Mutating a nanobody against a Terriglobus N-acetyltransferase family protein

The target is an N-acetyltransferase family protein from Terriglobus: MQIVIRAAEPEDWLTWERLRYALWPGDDEAHGEEISRFFAGEKTDPEHVLLAEAANTAVGFAELSIRTDLPGLEGKRVGYIEGLYVAEQARHQGVARTLLWAARQWAREQGCETFASDREDRIIVDRNFNIPGRAVFLQA

The starting nanobody, numbered sequentially along its chain, is: DVQLVESGGGLVQPGGSLRLSCAASESIFSLSVMAWYRQGPGEQRELVAVILRKGGAYYADSVKGRFTISRDNAKNMVYLLMSNLRPEDTAVYYCNRDTEEPWGQGTQVTVSS

Folding the sequences together gives this model.
Amino acid sequence: MQIVIRAAEPEDWLTWERLRYALWPGDDEAHGEEISRFFAGEKTDPEHVLLAEAANTAVGFAELSIRTDLPGLEGKRVGYIEGLYVAEQARHQGVARTLLWAARQWAREQGCETFASDREDRIIVDRNFNIPGRAVFLQA
Amino acid sequence: DVQLVESGGGLVQPGGSLRLSCAASESIFSLSVMAWYRQGPGEQRELVAVILRKGGAYYADSVKGRFTISRDNAKNMVYLLMSNLRPEDTAVYYCNRDTEEPWGQGTQVTVSS
């Protein structure tokens, strides 16, 4: 399956809202406000948003930030995944791995010292982030 | 799939007004965020306005203050009231609930002096 990763653009407003709502169900006014603030260029928690497309259909997204306040990493610029979602019909096809690869590339471009996410209530740090030529954790 | 039908377009002079309508064949509107898009000659389709399930609205900078999106869920209708129209508003206008679904035929708005 060919997977394309790209930055979200204003025309993706509906698509991003739908995928975001699937990950975080709740009041659509909160989602709408946050999405609109992001595209207006206001400071928001996600600093970058990636969409994953398979067969020209958006099937996942990742919201990314740069954190400097993570426990154990205070003062370091850390690329961080605020949210990651892949639609059920597209799971187990490499979409999540492709999103993670693109997220790490973005973090490197932003000058981040490392990359992290959480799992349950722990921070998981990417031990391979700074290894040249080893950025691919994905099955191509 | 829900069929969406746009109407209300036409030829209008600069400064004029039009109201576009979007009708659905089913009562799905109360469950969907709805949006208007437009595509001018030789241009990519661009987002114009969004209306949330409960009526909150958001607008592209190019139309803010001039256009008003609204919905009537009882009638399965979404509207776009366009005021103070400009030549650059000339486009085919589409409503949509999911850009991954087929687009309707749209309704042409032409603003010329």
């Amino acid at each position: 399956m060919q997977i394309v990763i790209r930055a979200a653009e204003p025309e993706d407003w509906l698509t991003w809202e739908r995928l975001r709502y699937a990950l975080w169900p709740g009041d659509d006014e909160a989602h709408g406000e946050e999405i609109s603030r992001f595209f207006a260029g206001e400071k928001t928690d996600p600093e970058h948003v990636l969409l994953a497309e398979a067969a020209n259909t958006a099937v996942g997204f990742a919201e990314l930030s740069i954190r400097t306040d993570l426990p154990g990493l205070e003062g370091k610029r850390v690329g961080y995944i605020e949210g990651l979602y892949v639609a059920e019909q597209a799971r187990h096809q490499g979409v999540a791995r492709t999103l993670l690869w693109a997220a790490r590339q973005w973090a490197r471009e932003q000058g981040c010292e490392t990359f992290a996410s959480d799992r349950e209530d722990r921070i998981i740090v990417d031990r391979n982030f700074n290894i040249p030529g080893r950025a691919v954790f994905l099955q191509a | 799939d829900v069929q969406l039908v746009e109407s209300g377009g036409g030829l209008v002079q600069p400064g004029g007004s039009l109201r576009l309508s979007c009708a659905a064949s089913e009562s799905i509107f109360s469950l969907s965020v709805m949006a208007w898009y437009r595509q001018g000659p030789g241009e990519q389709r661009e987002l114009v306005a969004v209306i949330l399930r409960k009526g909150g609205a958001y607008y592209a900078d190019s139309v803010k203050g001039r256009f008003t999106i609204s919905r009537d869920n009882a009638k399965n209708m979404v509207y776009l009231l366009m005021s103070n129209l400009r030549p650059e508003d000339t486009a085919v206008y589409y409503c949509n609930r999911d850009t991954e679904e087929p687009w309707g035929q749209g309704t042409q708005v032409t603003v010329s002096s």

All structures and changes in binding described here are predicted, not measured.

The first candidate carries L52P/E100G, which seems highly unfavorable to predicted binding relative to the parent, the best design so far. In the parent, CDR2 Leu52 rests against the target's Trp13, Asp28 and Glu29, and CDR3 Glu100 lies against its Thr57. Proline constrains the backbone and glycine removes a side chain, so either could be responsible. The candidate cannot be placed reliably on the target, and the starting design remains the parent.

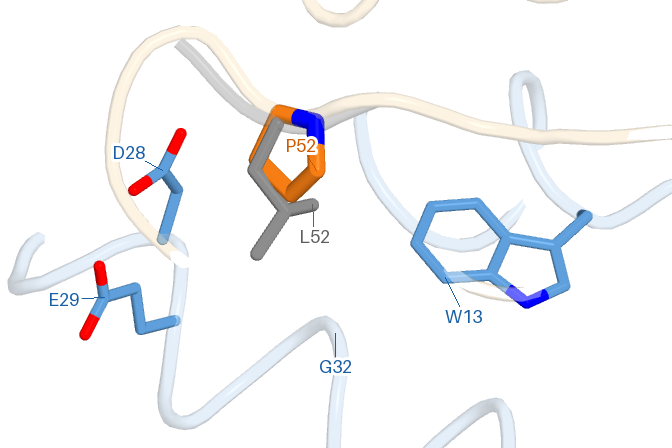
L52P laid onto the parent's pose near target Trp13, Asp28, Glu29 and Gly32, with the old side chain gray, the new one orange and target residues blue. Each close-up shows one of several predicted models, with close polar atoms joined by dashes; the text goes by what most predictions agree on, which may be fewer bonds.

With the parent as the baseline, L52N/R53K sharply lowers predicted affinity. The binder's Arg53 forms salt bridges with target Glu17 and Asp28, and its backbone hydrogen-bonds to Asp28. Lysine keeps the charge but lacks the broad guanidinium group, while Asn52 would put a polar amide beside target Trp13. No dependable pose emerges, and the two effects cannot be separated.

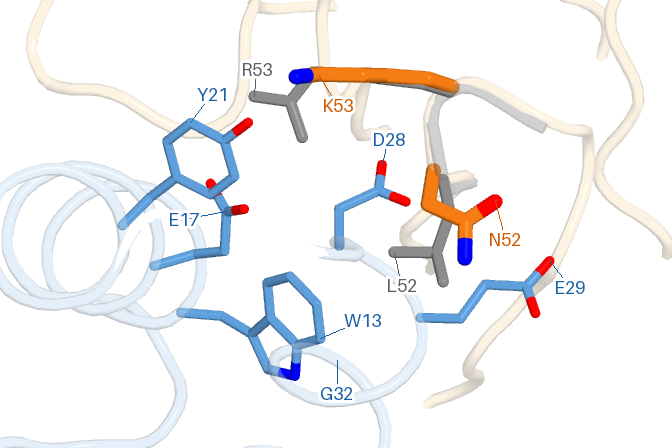
L52N/R53K laid onto the parent's pose near target Trp13, Glu17, Asp28 and Glu29.

Through V33M/R97Q the binder changes in CDR1 and CDR3, and its predicted affinity falls steeply. Its Val33 sits against target Leu14, which its Arg97 only grazes. The longer methionine may crowd that spot, or arginine may matter to its own loop, but the docking is too uncertain to say.

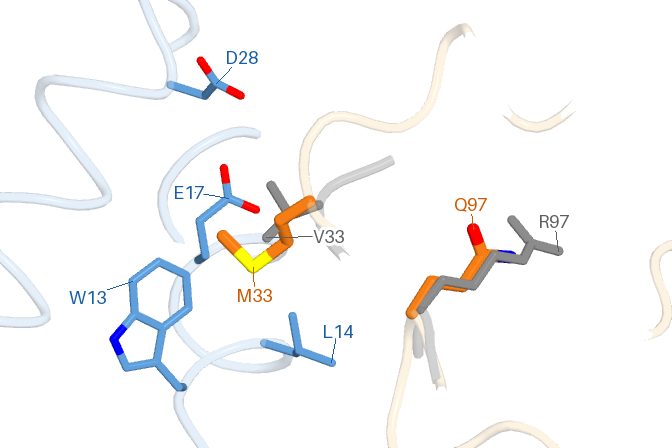
V33M/R97Q laid onto the parent's pose near target Trp13, Leu14, Glu17 and Asp28.

After A35L/Y58W, the binder likely binds far more loosely. Its small Ala35 meets target Leu14, while Tyr58 in CDR2 lies across target Trp13, Gly32, Glu33 and Ser36 and hydrogen-bonds to the Glu33 backbone. Both mutations add bulk where the surfaces already touch, so crowding is plausible, though there is no trustworthy complex to inspect.

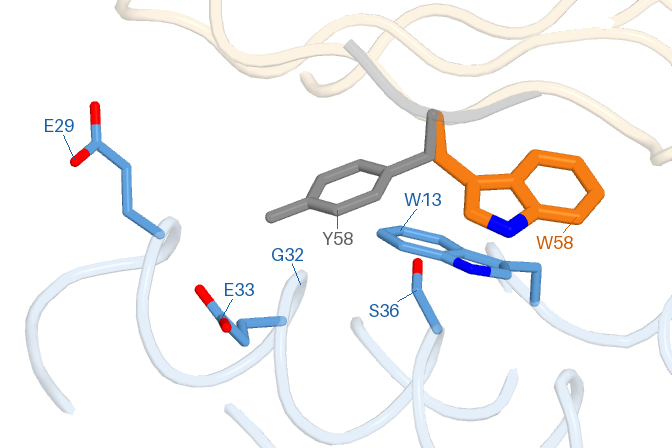
Y58W laid onto the parent's pose near target Trp13, Gly32, Glu33 and Ser36.

Y58R alone, placed in the parent, appears strongly unfavorable to binding in the prediction, which finds no settled pose. A positive charge might seem to suit target Glu33, but the tyrosine's hydrogen bond is to that residue's backbone. I would infer that a flexible, charged chain substitutes poorly for a flat ring against target Trp13.

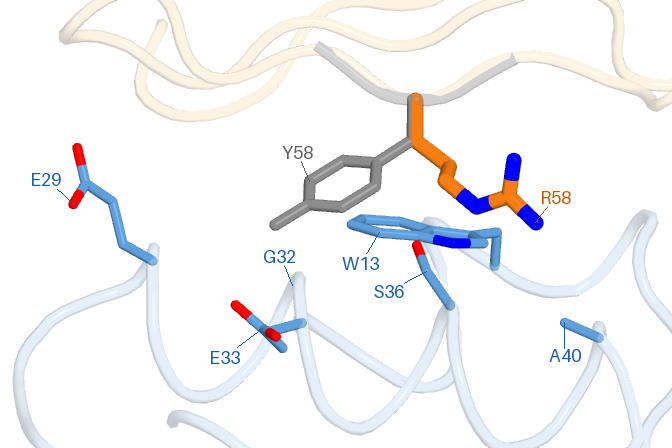
Y58R laid onto the parent's pose near target Trp13, Glu29, Glu33 and Ser36.

Measured against the parent's prediction, D98R/T99H greatly lowers the expected affinity. In CDR3, Asp98 makes a salt bridge with target Arg18, and Thr99 hydrogen-bonds to target Thr15. The mutations would set one positive charge against another and replace a small hydroxyl-bearing side chain with a ring. Either might explain why the binder no longer docks convincingly.

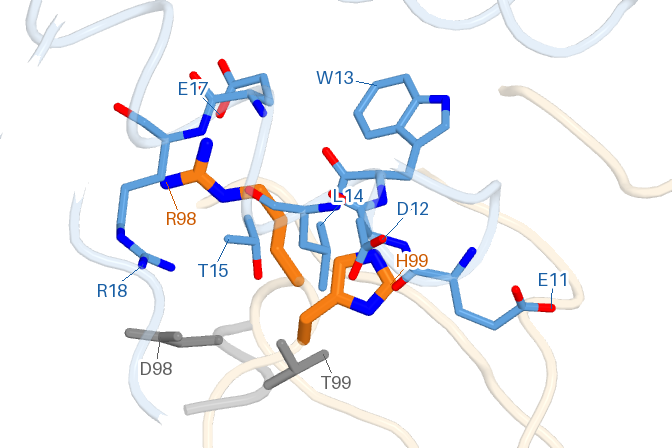
D98R/T99H laid onto the parent's pose near target Leu14, Thr15 and Arg18.

D98F modifies only the first of those positions, and predicted affinity again drops a long way, with the pose unresolved. Phenylalanine can stack against an arginine, but it cannot form a salt bridge with target Arg18. This suggests that losing the carboxylate is costly even without charge repulsion, although the ring's bulk may contribute.

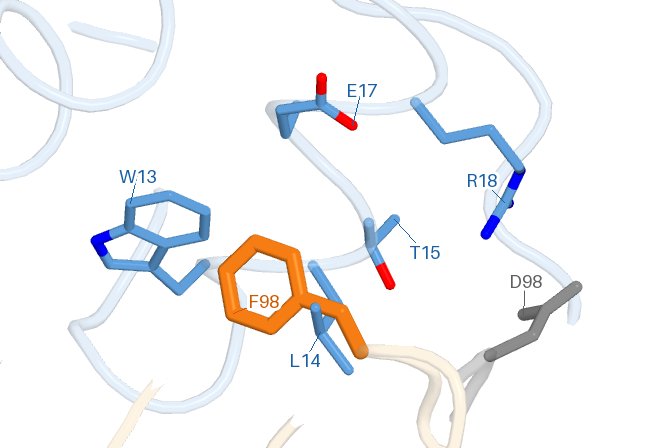
D98F laid onto the parent's pose near target Leu14, Thr15 and Arg18.

With Y58Q/D98N, the binder is expected to bind much more weakly. Asn98 keeps roughly the shape of aspartate without its charge for target Arg18, and Gln58 can hydrogen-bond but offers no ring to target Trp13. Polarity alone seems insufficient at one or both sites. The placement is again unreliable, and the parent is still the starting design.

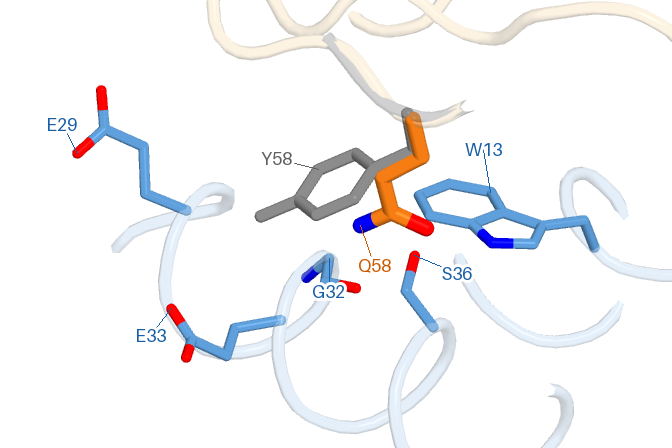
Y58Q laid onto the parent's pose near target Trp13, Gly32, Glu33 and Ser36.

It seems that S32N/N96Q is favorable to predicted binding. Position 32 in CDR1 makes no consistent contact with the target as serine or asparagine, and position 96 in CDR3 only brushes target Leu14 as asparagine or glutamine. These contacts do not explain the gain, and neither mutation can be credited alone. Both are carried forward in the new parent.

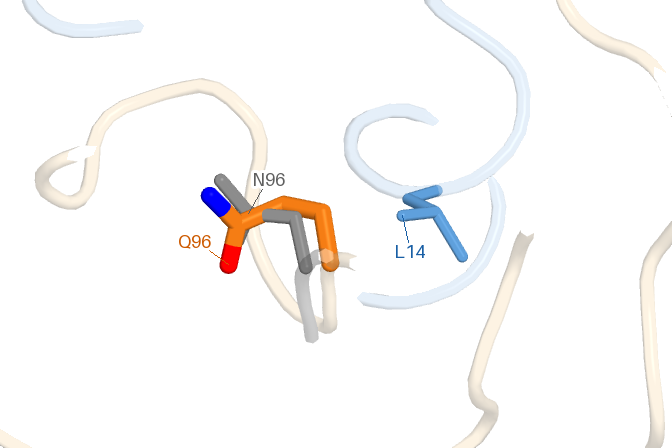
N96Q beside target Leu14.

Relative to this parent, D98V/E100N lowers computed affinity drastically. The binder's Asp98 both leans on target Arg18 and pairs with its charge, while Glu100 touches target Thr57 and hydrogen-bonds to the backbone of target Ala58. The candidate has no credible pose. Removing both acids from this stretch of CDR3 probably leaves Arg18 without a partner, consistent with the earlier losses at position 98.

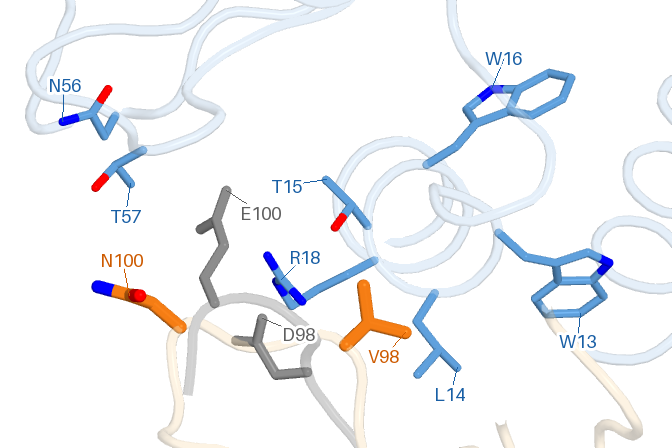
D98V/E100N laid onto the parent's pose near target Thr15, Arg18, Asn56 and Thr57.

Q96I/E100D alters CDR3 in two places, and predicted affinity rises. Where the binder's Gln96 skimmed target Leu14, Ile96 makes a proper hydrophobic contact, although framework Tyr37 loses its own contact with that leucine. Asp100 retains the glutamate's contacts with target Thr57 and the Ala58 backbone, and adds a salt bridge to target Arg18. The shorter acid apparently positions its charge better. Either mutation could account for the gain, and both pass into the next parent.

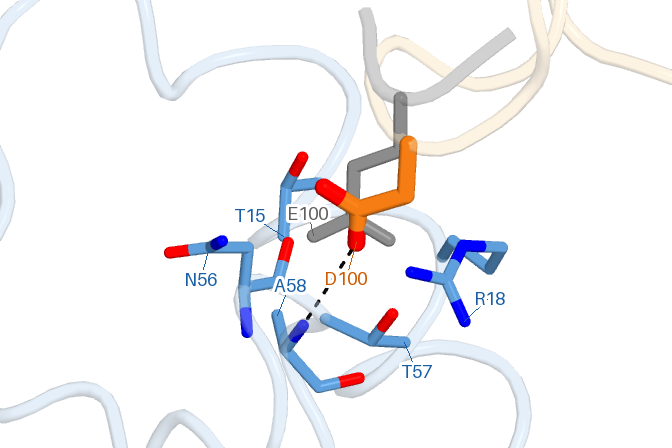
E100D among target Thr15, Arg18, Asn56, Thr57 and Ala58.

Following Y58M, the binder likely binds far less tightly, and its position on the target becomes uncertain. The parent's Tyr58 still covers target Trp13, Gly32, Glu33 and Ser36 and bonds to the Glu33 backbone. Methionine is hydrophobic but has neither ring nor hydroxyl, so a greasy side chain alone appears inadequate here.

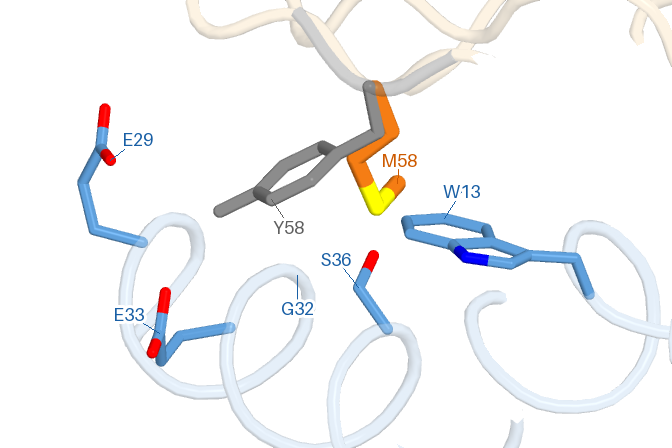
Y58M laid onto the parent's pose near target Trp13, Gly32, Glu33 and Ser36.

R97G, introduced into the parent, looks unfavorable to predicted binding. Position 97 makes only glancing contact with target Leu14 before and after, but other contacts shift. The binder's Arg53 loses its salt bridge to target Glu17 and moves its backbone hydrogen bond from Asp28 to Glu29, and Leu52 leaves Asp28. Meanwhile the binder's Val33 and Leu47 reach target Trp13 and Pro10, respectively. Glycine may loosen CDR3, but the contacts give no clear cause, and Arg97 stays.

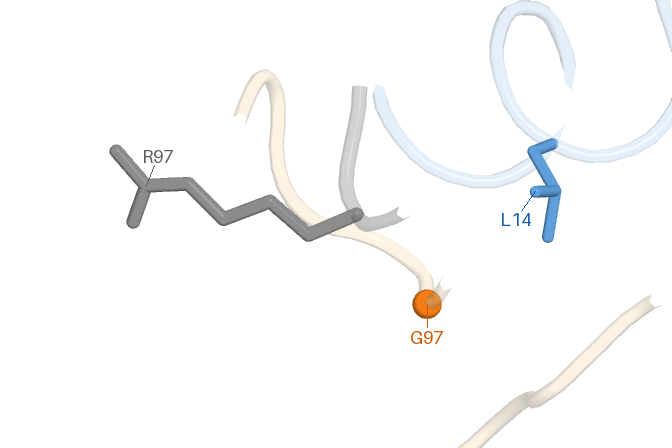
R97G beside target Leu14.

Taking the same parent as the baseline, V33T raises predicted affinity. The binder's Val33 lies against target Leu14 and Glu17. Threonine, nearly the same shape, keeps the Leu14 contact, adds one with Trp13 and hydrogen-bonds to Glu17. It plausibly suits this border between nonpolar and acidic surface because it offers both a methyl and a hydroxyl.

Framework Leu47 also gains contacts with target Pro10 and Glu11, including a backbone hydrogen bond to Glu11. The binder's Arg53 gives up its Glu17 salt bridge and its backbone bond to Asp28, and Leu52 leaves Asp28. Those same losses accompanied R97G, so they do not decide the outcome by themselves. Thr33 joins the parent.

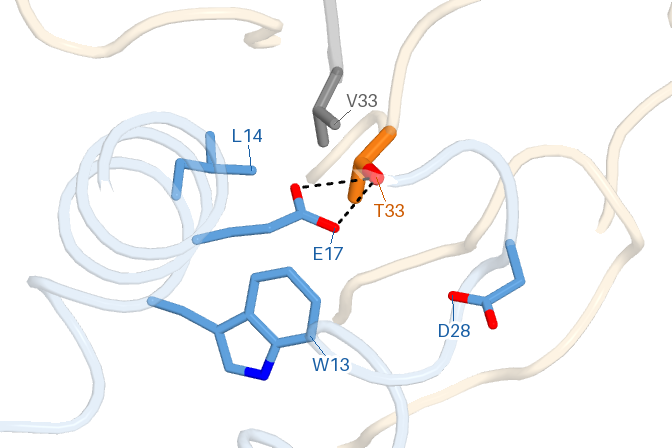
V33T among target Trp13, Leu14, Glu17 and Asp28.

Through L52Y the binder gains a ring in CDR2, and its modelled affinity falls heavily. Leu52 now nestles among target Trp13, Glu29 and Gly32, whereas Tyr52 touches only Gly32. The backbone hydrogen bonds from the binder's Arg53 and Lys54 to target Glu29 disappear, and its Tyr58 comes away from Trp13. The ring probably fits poorly and displaces the surrounding loop.

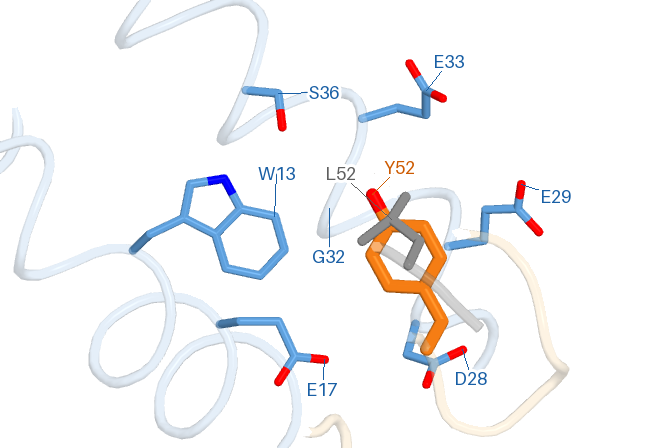
L52Y near target Trp13, Glu29, Gly32 and Glu33.

After L52I/D98A, binding is likely to be much looser. The binder's Ile52 keeps target Gly32 but loses Trp13 and Glu29, and Ala98 touches target Arg18 without a salt bridge. Binder Thr33 also leaves Trp13, and Tyr37 and Leu47 each lose an interaction with target Glu11. The blame cannot be divided, but the lost contacts suggest that isoleucine, branching nearer the backbone, does not reproduce leucine's fit.

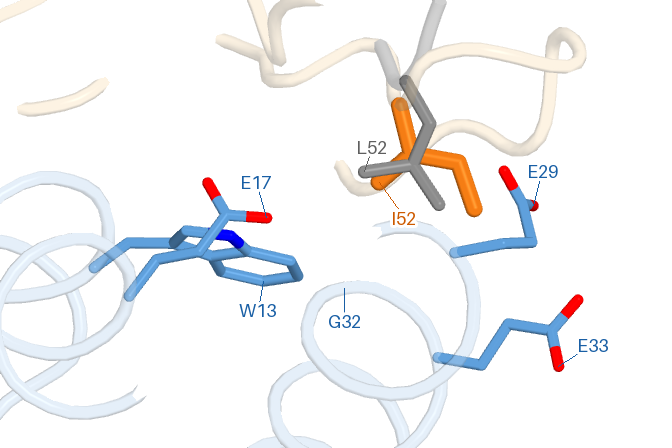
L52I near target Trp13, Glu29 and Gly32.

Y58F appears essentially inconsequential for predicted binding. In this parent, Tyr58 lies against target Trp13, Ser36 and Phe39 and no longer has its hydrogen bond to Glu33. Phenylalanine preserves the ring's contacts and adds target Ala40, while the binder's Tyr37 regains target Leu14. In this pose the ring seems to matter and the hydroxyl seems dispensable. With no clear gain, the parent keeps Tyr58.

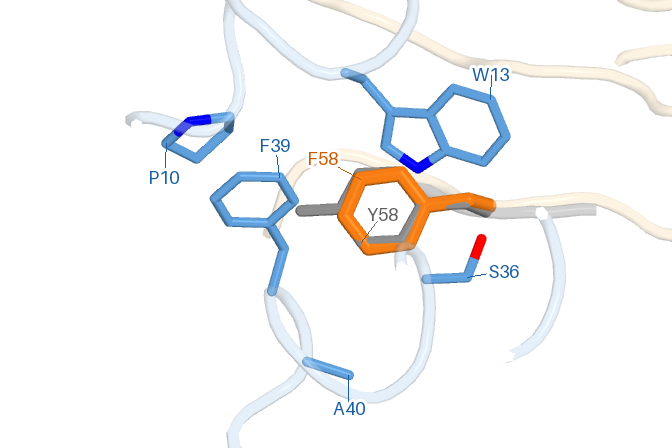
Y58F among target Pro10, Trp13, Ser36, Phe39 and Ala40.

The best design overall is the V33T candidate, which carries S32N/V33T/N96I/E100D relative to the start. It has a confidently modelled interface and is predicted to bind far better than the starting nanobody.

Its sequence is: DVQLVESGGGLVQPGGSLRLSCAASESIFSLNTMAWYRQGPGEQRELVAVILRKGGAYYADSVKGRFTISRDNAKNMVYLLMSNLRPEDTAVYYCIRDTDEPWGQGTQVTVSS

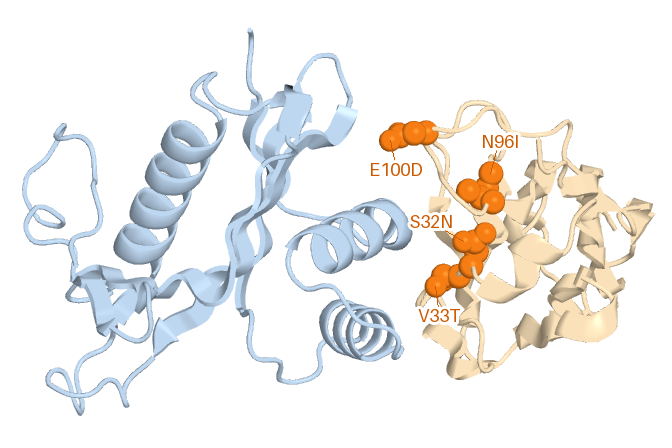
The final complex, with the target pale blue, the binder pale orange and side chains that differ from the start as orange spheres.

The predictions favor a closely fitted hydrophobic cover over the target's helical Trp13 and Leu14. Binder Leu47, Val50, Leu52 and Tyr58 surround Trp13, Ala35 and Ile96 meet Leu14, and Thr33 touches both while offering a hydroxyl to target Glu17. Position 58 is best served by a six-membered aromatic ring and position 52 by leucine. Isoleucine at 96 is favored, though its gain was shared with Asp100.

Around this center, the predictions favor acids for target Arg18, with aspartate at binder positions 98 and 100. Hydrogen bonds secure the edges, from binder Tyr37 and Leu47 to target Glu11 and from the backbone of binder Arg53 and Lys54 to target Glu29.

The changes to avoid, on these predictions, are removing the charge at binder position 98, replacing the ring at 58 with a flexible chain, putting tyrosine at 52 and putting glycine at 97. Extra bulk at 33 or 35 is also suspect, although it was tried only alongside other mutations.